# Substitutions in an antibody Fv against a DUF4177 protein

The target was a DUF4177 domain-containing protein from Actinomycetes.

Target sequence: MGIFKDAKANTASADAQKAAQAGQTVFVARFNYPATHHGLSGQIADWSVQIQAVESAGWRVEHFSVAADTKGRPEAYVMFRRH

Starting Fv, numbered sequentially along each chain: VH: EVQLQESGPSLVKPSQTLSLTCSVTGDSIKNGFSSWIRKFPGNKLEYMGYIYYDGKTHYHPSLKSRISITRDTSKNQHYLQLSSVTTEDTATYYCANNEGEYWGEGTLVTVSA VL: DIVLTQSPATLSVTPGDSVSLSCRASQSVSDDLHWYQQKSHESPRLLIKYASELLSGIPSRFSGSGSGTDFTLSINSVETEDFGMYFCQQAHSNPITFGGGTKLEIK

The predicted pose of the binder on its target:
Amino acid sequence: MGIFKDAKANTASADAQKAAQAGQTVFVARFNYPATHHGLSGQIADWSVQIQAVESAGWRVEHFSVAADTKGRPEAYVMFRRH
Amino acid sequence: EVQLQESGPSLVKPSQTLSLTCSVTGDSIKNGFSSWIRKFPGNKLEYMGYIYYDGKTHYHPSLKSRISITRDTSKNQHYLQLSSVTTEDTATYYCANNEGEYWGEGTLVTVSA
Amino acid sequence: DIVLTQSPATLSVTPGDSVSLSCRASQSVSDDLHWYQQKSHESPRLLIKYASELLSGIPSRFSGSGSGTDFTLSINSVETEDFGMYFCQQAHSNPITFGGGTKLEIK
């Protein structure tokens, strides 16, 4: 269990809980993804942990979009809806 | 662009408290956590501690009685205080964010009588 | 504390050589192992996080592998700007610790 992974997951959870307590029905998050060598397939654990934290706070992914920044690094924009 | 900059005294006398500031631009210090790391003579690195998004702190056990990491989110700054310093605390001090994607330039602090 | 042992302590190479740097943990750190480069008079620079995830802006000649206790940083065709210190860092459990470093120097 990684110290750094938990920090981002806990931040994501706290933000999601605050949004729910404020009565929001939609929650949109941006997840940065540091550059990886794109020749490799596999899990993006950084995103998995944060998305799980948001869903555990009572949200469900509705739309998942990826964009590239100016250096070609992917970043995710995820729209959640109350579950 | 995220930038971090350390500031504070370069010379501290034994038994005094070392106080350093990390000023951050380009991102909020409330996102994730903020940390202090030092490099001793001889190229040894020590992760001193960090302040988490909710304001909770985690310190290296060897420093727990002497260290305090605090922040001012309105100024986007975080701070290191290290009390009762000795010459063994002479090091270059760095601030960093999260996984260490961005670091300050570092500031050499010498503890000498 | 989790002790990270880096070997060799010094690695002397000619530009163009390919090299591997070792980091061994005293107990499993899963994939919570990160690699830094530090050149003279510079701050540490994160190269790789989670054992194998190359950061943006880091040349593709760098790669990382390993899991658990045995980790490797590889540099394919060393360039003159690659000389300096290399540190591994674990963030699996508190306290966060660094290895003792490997100095990569010109032969």
């Amino acid at each position: 269990m990684g110290i750094f992974k938990d920090a981002k997951a806990n931040t994501a959870s706290a933000d999601a809980q605050k949004a729910a307590q404020a009565g929001q029905t939609v929650f949109v998050a941006r997840f940065n993804y540091p550059a990886t060598h794109h020749g490799l397939s596999g899990q993006i654990a950084d995103w998995s942990v944060q998305i799980q934290a948001v869903e555990s706070a009572g949200w469900r992914v509705e739309h998942f979009s990826v964009a590239a920044d100016t250096k070609g690094r992917p970043e995710a924009y995820v729209m959640f809806r109350r579950h | 662009e995220v930038q971090l900059q350390e500031s504070g005294p370069s010379l501290v006398k034994p038994s005094q408290t070392l106080s350093l500031t990390c000023s951050v631009t380009g991102d909020s210090i409330k996102n994730g956590f903020s940390s202090w790391i030092r490099k001793f003579p001889g190229n040894k690195l020590e992760y001193m501690g960090y302040i988490y998004y909710d304001g909770k702190t985690h310190y290296h056990p060897s420093l727990k009685s002497r260290i305090s990491i605090t922040r001012d989110t309105s100024k986007n700054q975080h701070y290191l205080q290290l009390s009762s310093v000795t010459t063994e605390d002479t090091a270059t001090y760095y601030c960093a964010n999260n996984e260490g994607e961005y670091w300050g330039e570092g500031t050499l602090v010498t503890v000498s009588a | 504390d989790i002790v990270l042992t880096q070997s060799p302590a010094t690695l002397s190479v000619t530009p163009g050589d390919s090299v591997s740097l070792s980091c061994r943990a005293s107990q499993s750190v899963s994939d919570d192992l990160h690699w830094y480069q530090q050149k003279s008079h510079e701050s540490p620079r994160l190269l790789i996080k989670y054992a194998s995830e190359l950061l943006s802006g880091i040349p593709s000649r760098f790669s990382g592998s390993g899991s658990g206790t045995d980790f490797t940083l590889s540099i394919n065709s060393v360039e003159t700007e690659d000389f300096g210190m290399y540190f591994c860092q674990q963030a699996h459990s508190n306290p966060i610790t660094f290895g003792g470093g490997t100095k990569l120097e010109i032969k």

All structures and binding effects here were predicted from modelled complexes, and none was measured.

## Round 1: heavy-chain E99G and light-chain L54F

Heavy-chain Glu99, in CDR-H3, lay against target Phe4 and formed a salt bridge with Lys8, despite the like charge of nearby Asp46. Light-chain Leu54, in CDR-L2, grazed target Ala35, Thr36 and His37. With E99G and L54F together, computed binding went down, and the starting design remained the reference, the best so far.

The complex could not be modelled reliably. Losing the salt bridge was a plausible cause, but the two effects could not be separated.

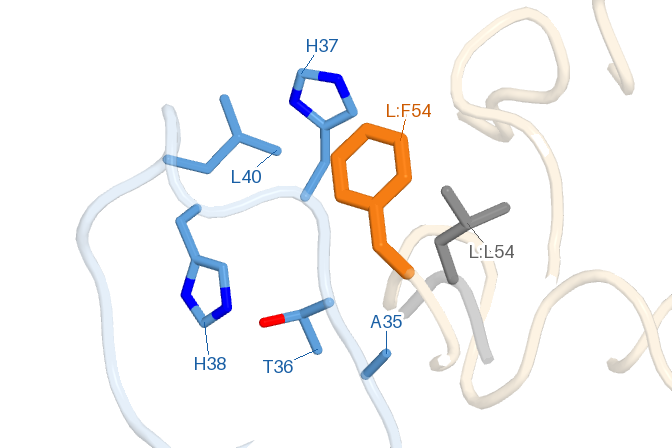
Light-chain L54F near target Ala35 to His38 and Leu40, laid onto the starting pose, with the old side chain gray, the new one orange and target residues blue. These views use one predicted model apiece and draw its polar contacts as dashes; the discussion ignores those that don't recur across predictions.

## Round 2: heavy-chain E99N

E99N alone put a shorter, neutral amide in place of the carboxylate paired with target Lys8. The variant was less likely to bind, by the model, and was dropped.

Again no dependable pose emerged. Both replacements of Glu99 removed charge and reach, suggesting that its contacts with target Lys8 and Phe4 outweighed any repulsion from Asp46.

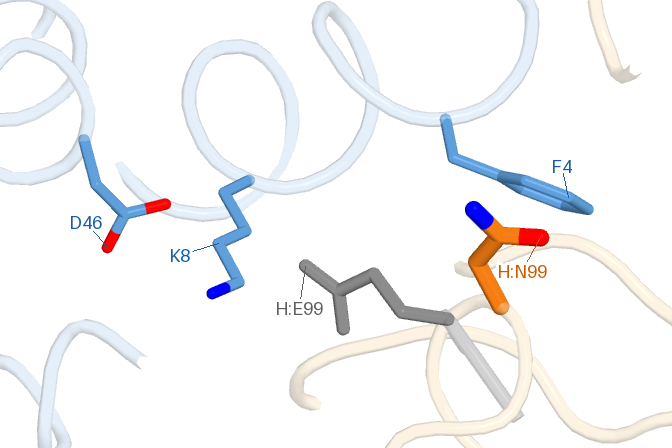
Heavy-chain E99N with target Phe4, Lys8 and Asp46.

## Round 3: light-chain A91I

Light-chain Ala91, in CDR-L3, made a backbone-to-backbone hydrogen bond with target Ile3 and touched Phe4. A91I was computed to be strongly favorable and became the reference.

Isoleucine kept both interactions while the pose shifted. Heavy-chain Tyr47 reached target Phe4, heavy-chain Phe33 reached Lys8, and the heavy-chain Asn31 backbone bonded to Asn32. Losses included the salt bridge from light-chain Asp31 to target Lys5. The larger hydrocarbon side chain probably filled the space beside Phe4 more completely.

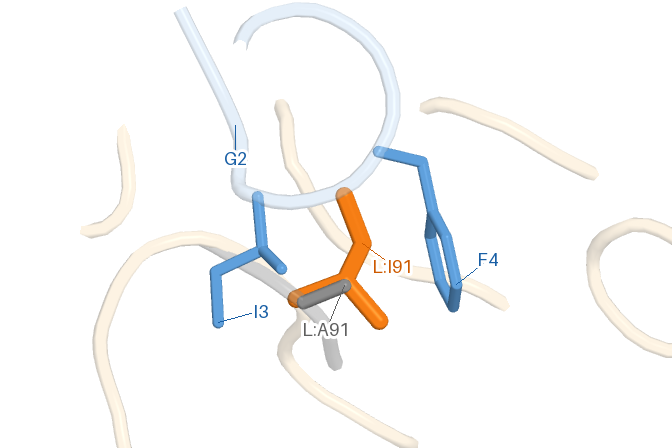
Light-chain A91I with target Gly2, Ile3 and Phe4.

## Round 4: light-chain L55E

Light-chain Leu55, in CDR-L2, brushed target Ala35 and Thr36. The predicted effect of L55E was negative, so the reference stood.

Glutamate found no lasting partner. Light-chain Glu53 lost its contact with target Thr36, light-chain Leu54 its backbone bond to His37, and heavy-chain Tyr47 its contact with Phe4. The new charge may have unsettled CDR-L2 against the target loop.

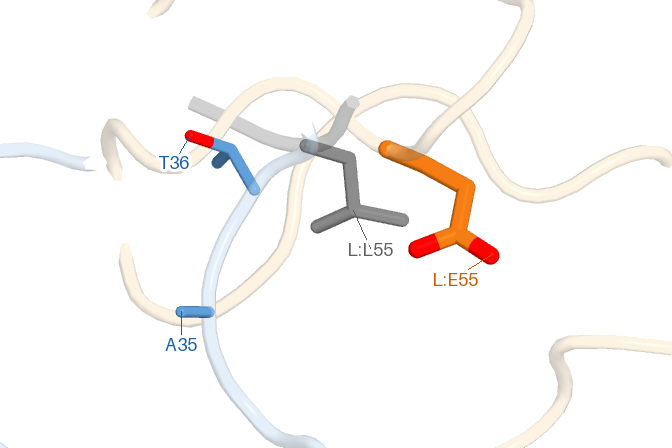
Light-chain L55E with target Ala35 and Thr36.

## Round 5: heavy-chain E101G

Heavy-chain Glu101, in CDR-H3, rested against target Ala35. E101G was predicted to be damaging and was not kept.

Glycine made no consistent contact. Heavy-chain Asn98 took over at target Ala35, but light-chain Asp32 and Tyr50 lost packing against target Gly2 and Lys5. Removing the side chain may have left a gap or loosened the loop.

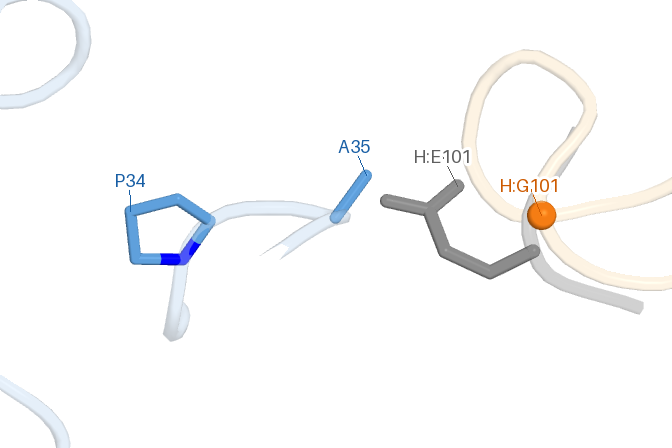
Heavy-chain E101G with target Pro34 and Ala35.

## Round 6: heavy-chain E101V

E101V replaced the same glutamate beside target Ala35 with a small, branched hydrocarbon. It was predicted to be tolerated, with no clear gain, and the reference was unchanged.

Valine preserved the Ala35 contact, although light-chain Leu54 lost its backbone bond to target His37. Taken with the glycine result, this suggested that having a side chain mattered more here than its charge.

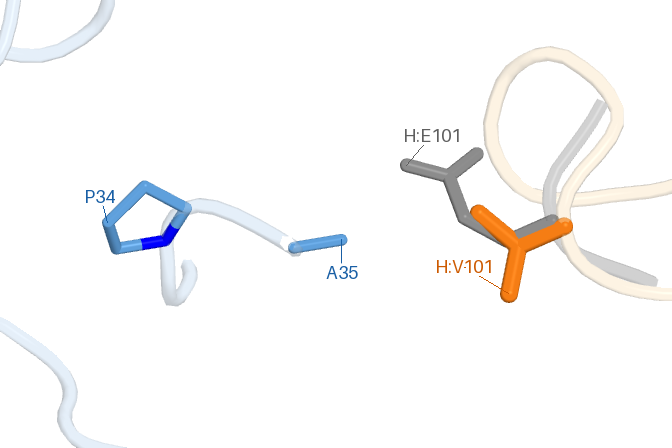
Heavy-chain E101V with target Pro34 and Ala35.

## Round 7: heavy-chain D27F and light-chain Y50R

Heavy-chain Asp27, in CDR-H1, lay at the edge of target Arg73, while light-chain Tyr50, in CDR-L2, leaned on Lys5. With D27F and Y50R, computed binding fell sharply, and the pair was discarded.

No trustworthy pose was obtained. One substitution removed an acid near an arginine and the other put a positive charge beside a lysine, so either could have been responsible.

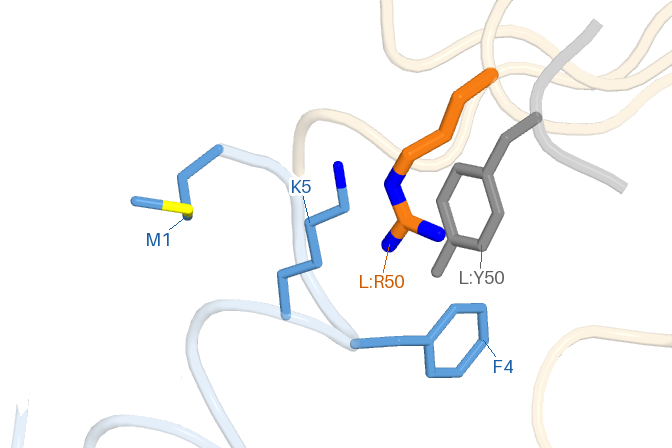
Light-chain Y50R with target Met1, Phe4 and Lys5.

## Round 8: heavy-chain F33L

The ring of heavy-chain Phe33, in CDR-H1, spanned target Phe4, Ala7 and Lys8. F33L was computed to be unfavorable, and phenylalanine stayed.

Leucine reached only Phe4, and the bond from heavy-chain Asn31 to target Asn32 disappeared. Heavy-chain Tyr50 and Tyr52 gained contacts with target Ile3 and Ala7, apparently without compensating. Covering this helical face seemed to need a broad ring.

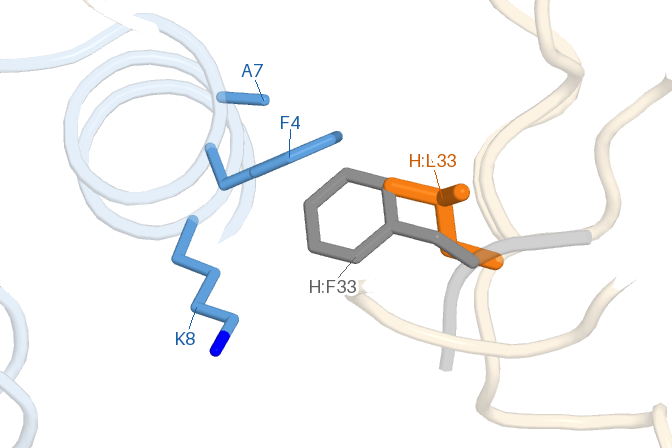
Heavy-chain F33L with target Phe4, Ala7 and Lys8.

## Round 9: heavy-chain K56T and light-chain L55E

Heavy-chain Lys56, in CDR-H2, had no persistent target contact, and light-chain Leu55 skimmed target Ala35 and Thr36. Combining K56T with L55E was predicted to be advantageous, and both entered the reference alongside A91I.

Thr56 lightly touched target Thr11, while Glu55 again had no partner. Heavy-chain Asn98 gained a hydrogen bond to target Tyr33, and light-chain Lys49 bonded to the Ala35 backbone, although heavy-chain Glu101 left Ala35. Since L55E alone had been unfavorable, K56T evidently made the difference, by itself or in combination. Removing a positive charge may have suited the lysine-bearing target helix.

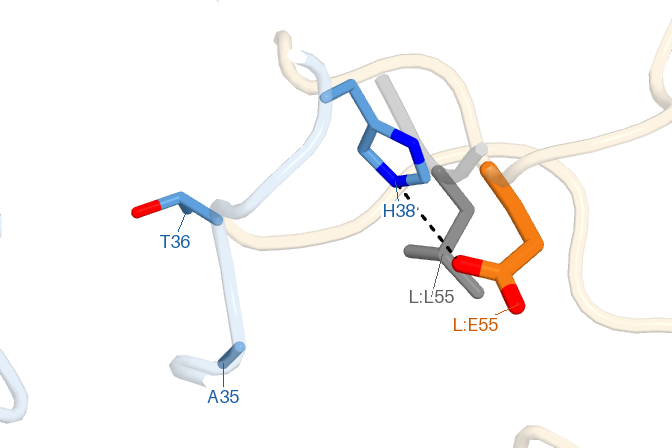
Light-chain L55E with target Ala35, Thr36 and His38.

## Round 10: heavy-chain Y52N

Heavy-chain Tyr52, in CDR-H2, covered target Lys8 and Thr11. Y52N left the design far less likely to bind, by the model, and was set aside.

The variant had no reliable pose. A small amide probably could not replace the flat surface that tyrosine offered to the lysine's hydrocarbon stem and the threonine.

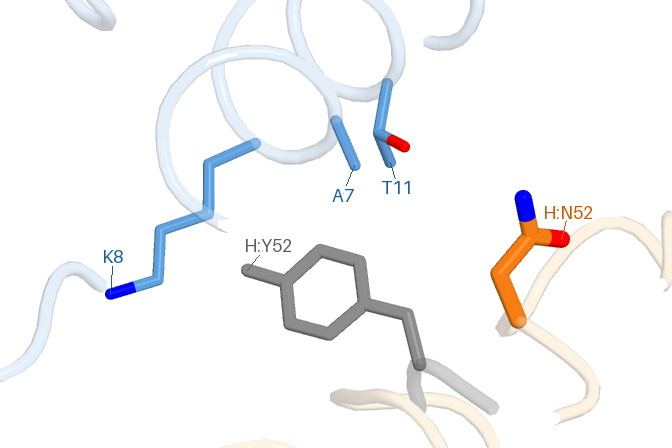
Heavy-chain Y52N with target Ala7, Lys8 and Thr11.

## Round 11: light-chain I96F

Light-chain Ile96, in CDR-L3, nestled against target Ile3 and Phe4. The predicted effect of I96F was strongly negative, and the reference held.

Phenylalanine touched the same residues, but the hydrogen bonds from heavy-chain Asn98 to target Tyr33 and from light-chain Lys49 to Ala35 vanished. The bulkier ring may have nudged the target out of register.

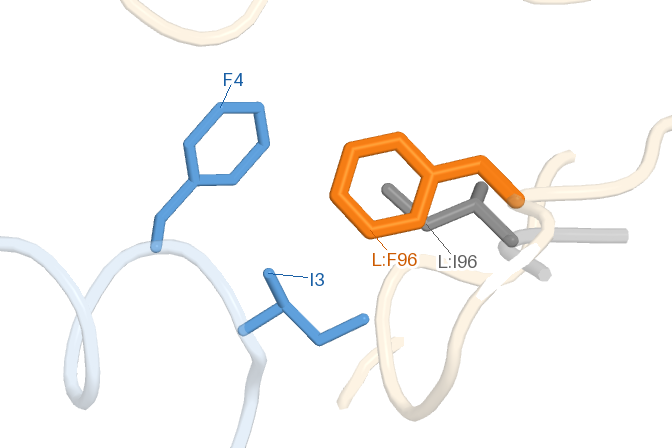
Light-chain I96F with target Ile3 and Phe4.

## Round 12: heavy-chain G55D

Heavy-chain Gly55, in CDR-H2, had no regular contact with the target. With G55D, computed binding went up, and this variant became the reference.

Aspartate did not engage the target either, although heavy-chain Asp27 gained contact with target Lys71. The contacts did not explain the gain; loop shape or longer-range electrostatics may have contributed.

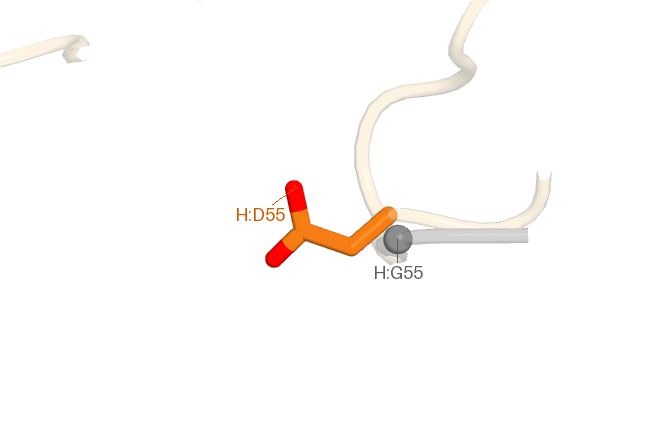
Heavy-chain G55D, with no target residue close enough to be drawn.

## Round 13: light-chain I91V

Light-chain Ile91 held the backbone bond to target Ile3 and pressed against Phe4. I91V, which trimmed one carbon, was computed to be highly unfavorable, so isoleucine was retained.

Valine kept both local interactions, yet the Fv lost its more distant links to target Tyr33, Ala35 and Lys71. As alanine had also fared much worse, the full bulk of isoleucine appeared to seat the target.

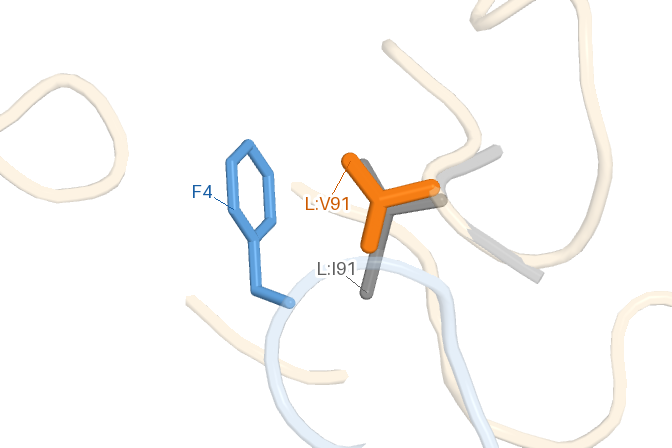
Light-chain I91V with target Phe4.

## Round 14: light-chain S93R

Light-chain Ser93, in CDR-L3, made only glancing contact with target Ile3. S93R was predicted to be severely damaging and was not carried forward.

Arginine remained marginal to Ile3. Heavy-chain Tyr53 gained a hydrogen bond to target Asp15, but links to Tyr33, His37 and Lys71 were lost. A long cation may have been poorly suited to the target's hydrophobic, positively charged N-terminal region.

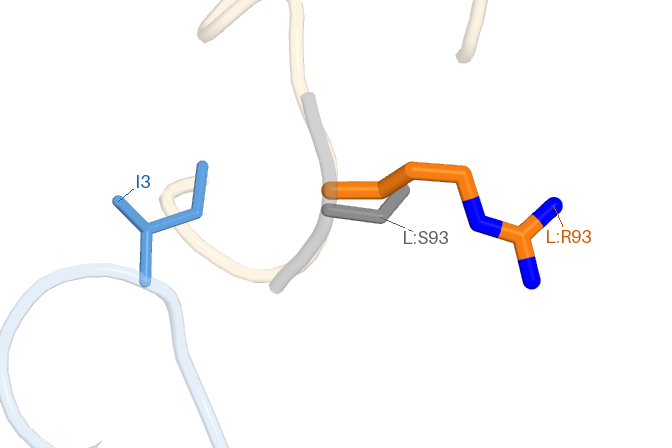
Light-chain S93R with target Ile3.

## Round 15: heavy-chain F33L and Y50R

Heavy-chain Phe33 lay across target Phe4, Ala7 and Lys8, and heavy-chain Tyr50, in CDR-H2, also met Phe4. Together, F33L and Y50R lowered computed binding steeply, leaving the reference in place.

The model settled on no convincing pose. F33L had already been unfavorable in an earlier reference, and a charge beside Phe4 plausibly added to the cost, but heavy-chain Y50R was never tested alone.

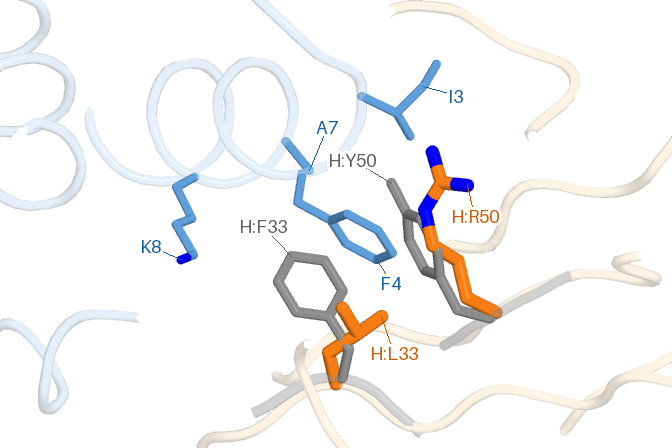
Heavy-chain F33L and Y50R, laid onto the reference pose, with target Ile3, Phe4, Ala7 and Lys8.

## The resulting design

The best design came from round 12, with heavy-chain G55D and K56T and light-chain L55E and A91I. Its interface was modelled with confidence, and it was predicted to be far more likely to bind than the starting Fv.

Final sequence: VH: EVQLQESGPSLVKPSQTLSLTCSVTGDSIKNGFSSWIRKFPGNKLEYMGYIYYDDTTHYHPSLKSRISITRDTSKNQHYLQLSSVTTEDTATYYCANNEGEYWGEGTLVTVSA VL: DIVLTQSPATLSVTPGDSVSLSCRASQSVSDDLHWYQQKSHESPRLLIKYASELESGIPSRFSGSGSGTDFTLSINSVETEDFGMYFCQQIHSNPITFGGGTKLEIK

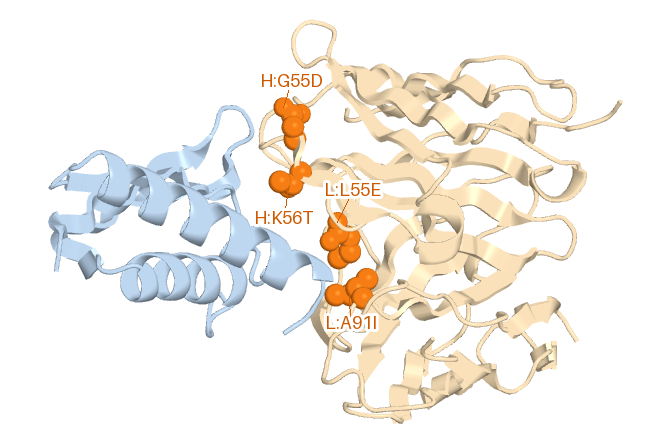
The whole final complex, with the target pale blue, the Fv pale orange and side chains that differ from the start as orange spheres.

## What the predictions favored

The predictions favored a closely fitted hydrophobic site for target Ile3 and Phe4, with isoleucine at light-chain 91 and 96. Along the same helix, they preferred aromatic rings at heavy-chain 33 and 52, covering Ala7, Lys8 and Thr11, and glutamate at heavy-chain 99 to pair with Lys8. Tyrosine at position 50 of each chain also belonged to this interface, though neither was tested alone.

At the edges, the best model had heavy-chain Asn98 and light-chain Lys49 and Glu53 hydrogen-bonded to the target loop from Tyr33 to His37, and heavy-chain Asp27 paired with Arg73. Heavy-chain 101 accepted glutamate or valine, and threonine at heavy-chain 56 and aspartate at 55 accompanied predicted gains with little direct contact.

The predictions argued against smaller side chains at light-chain 91 or heavy-chain 33, 52 and 99, a phenyl ring at light-chain 96, and glycine at heavy-chain 101. They also cautioned against arginine near the target's N-terminal helix, since every variant that introduced one was computed to be strongly unfavorable.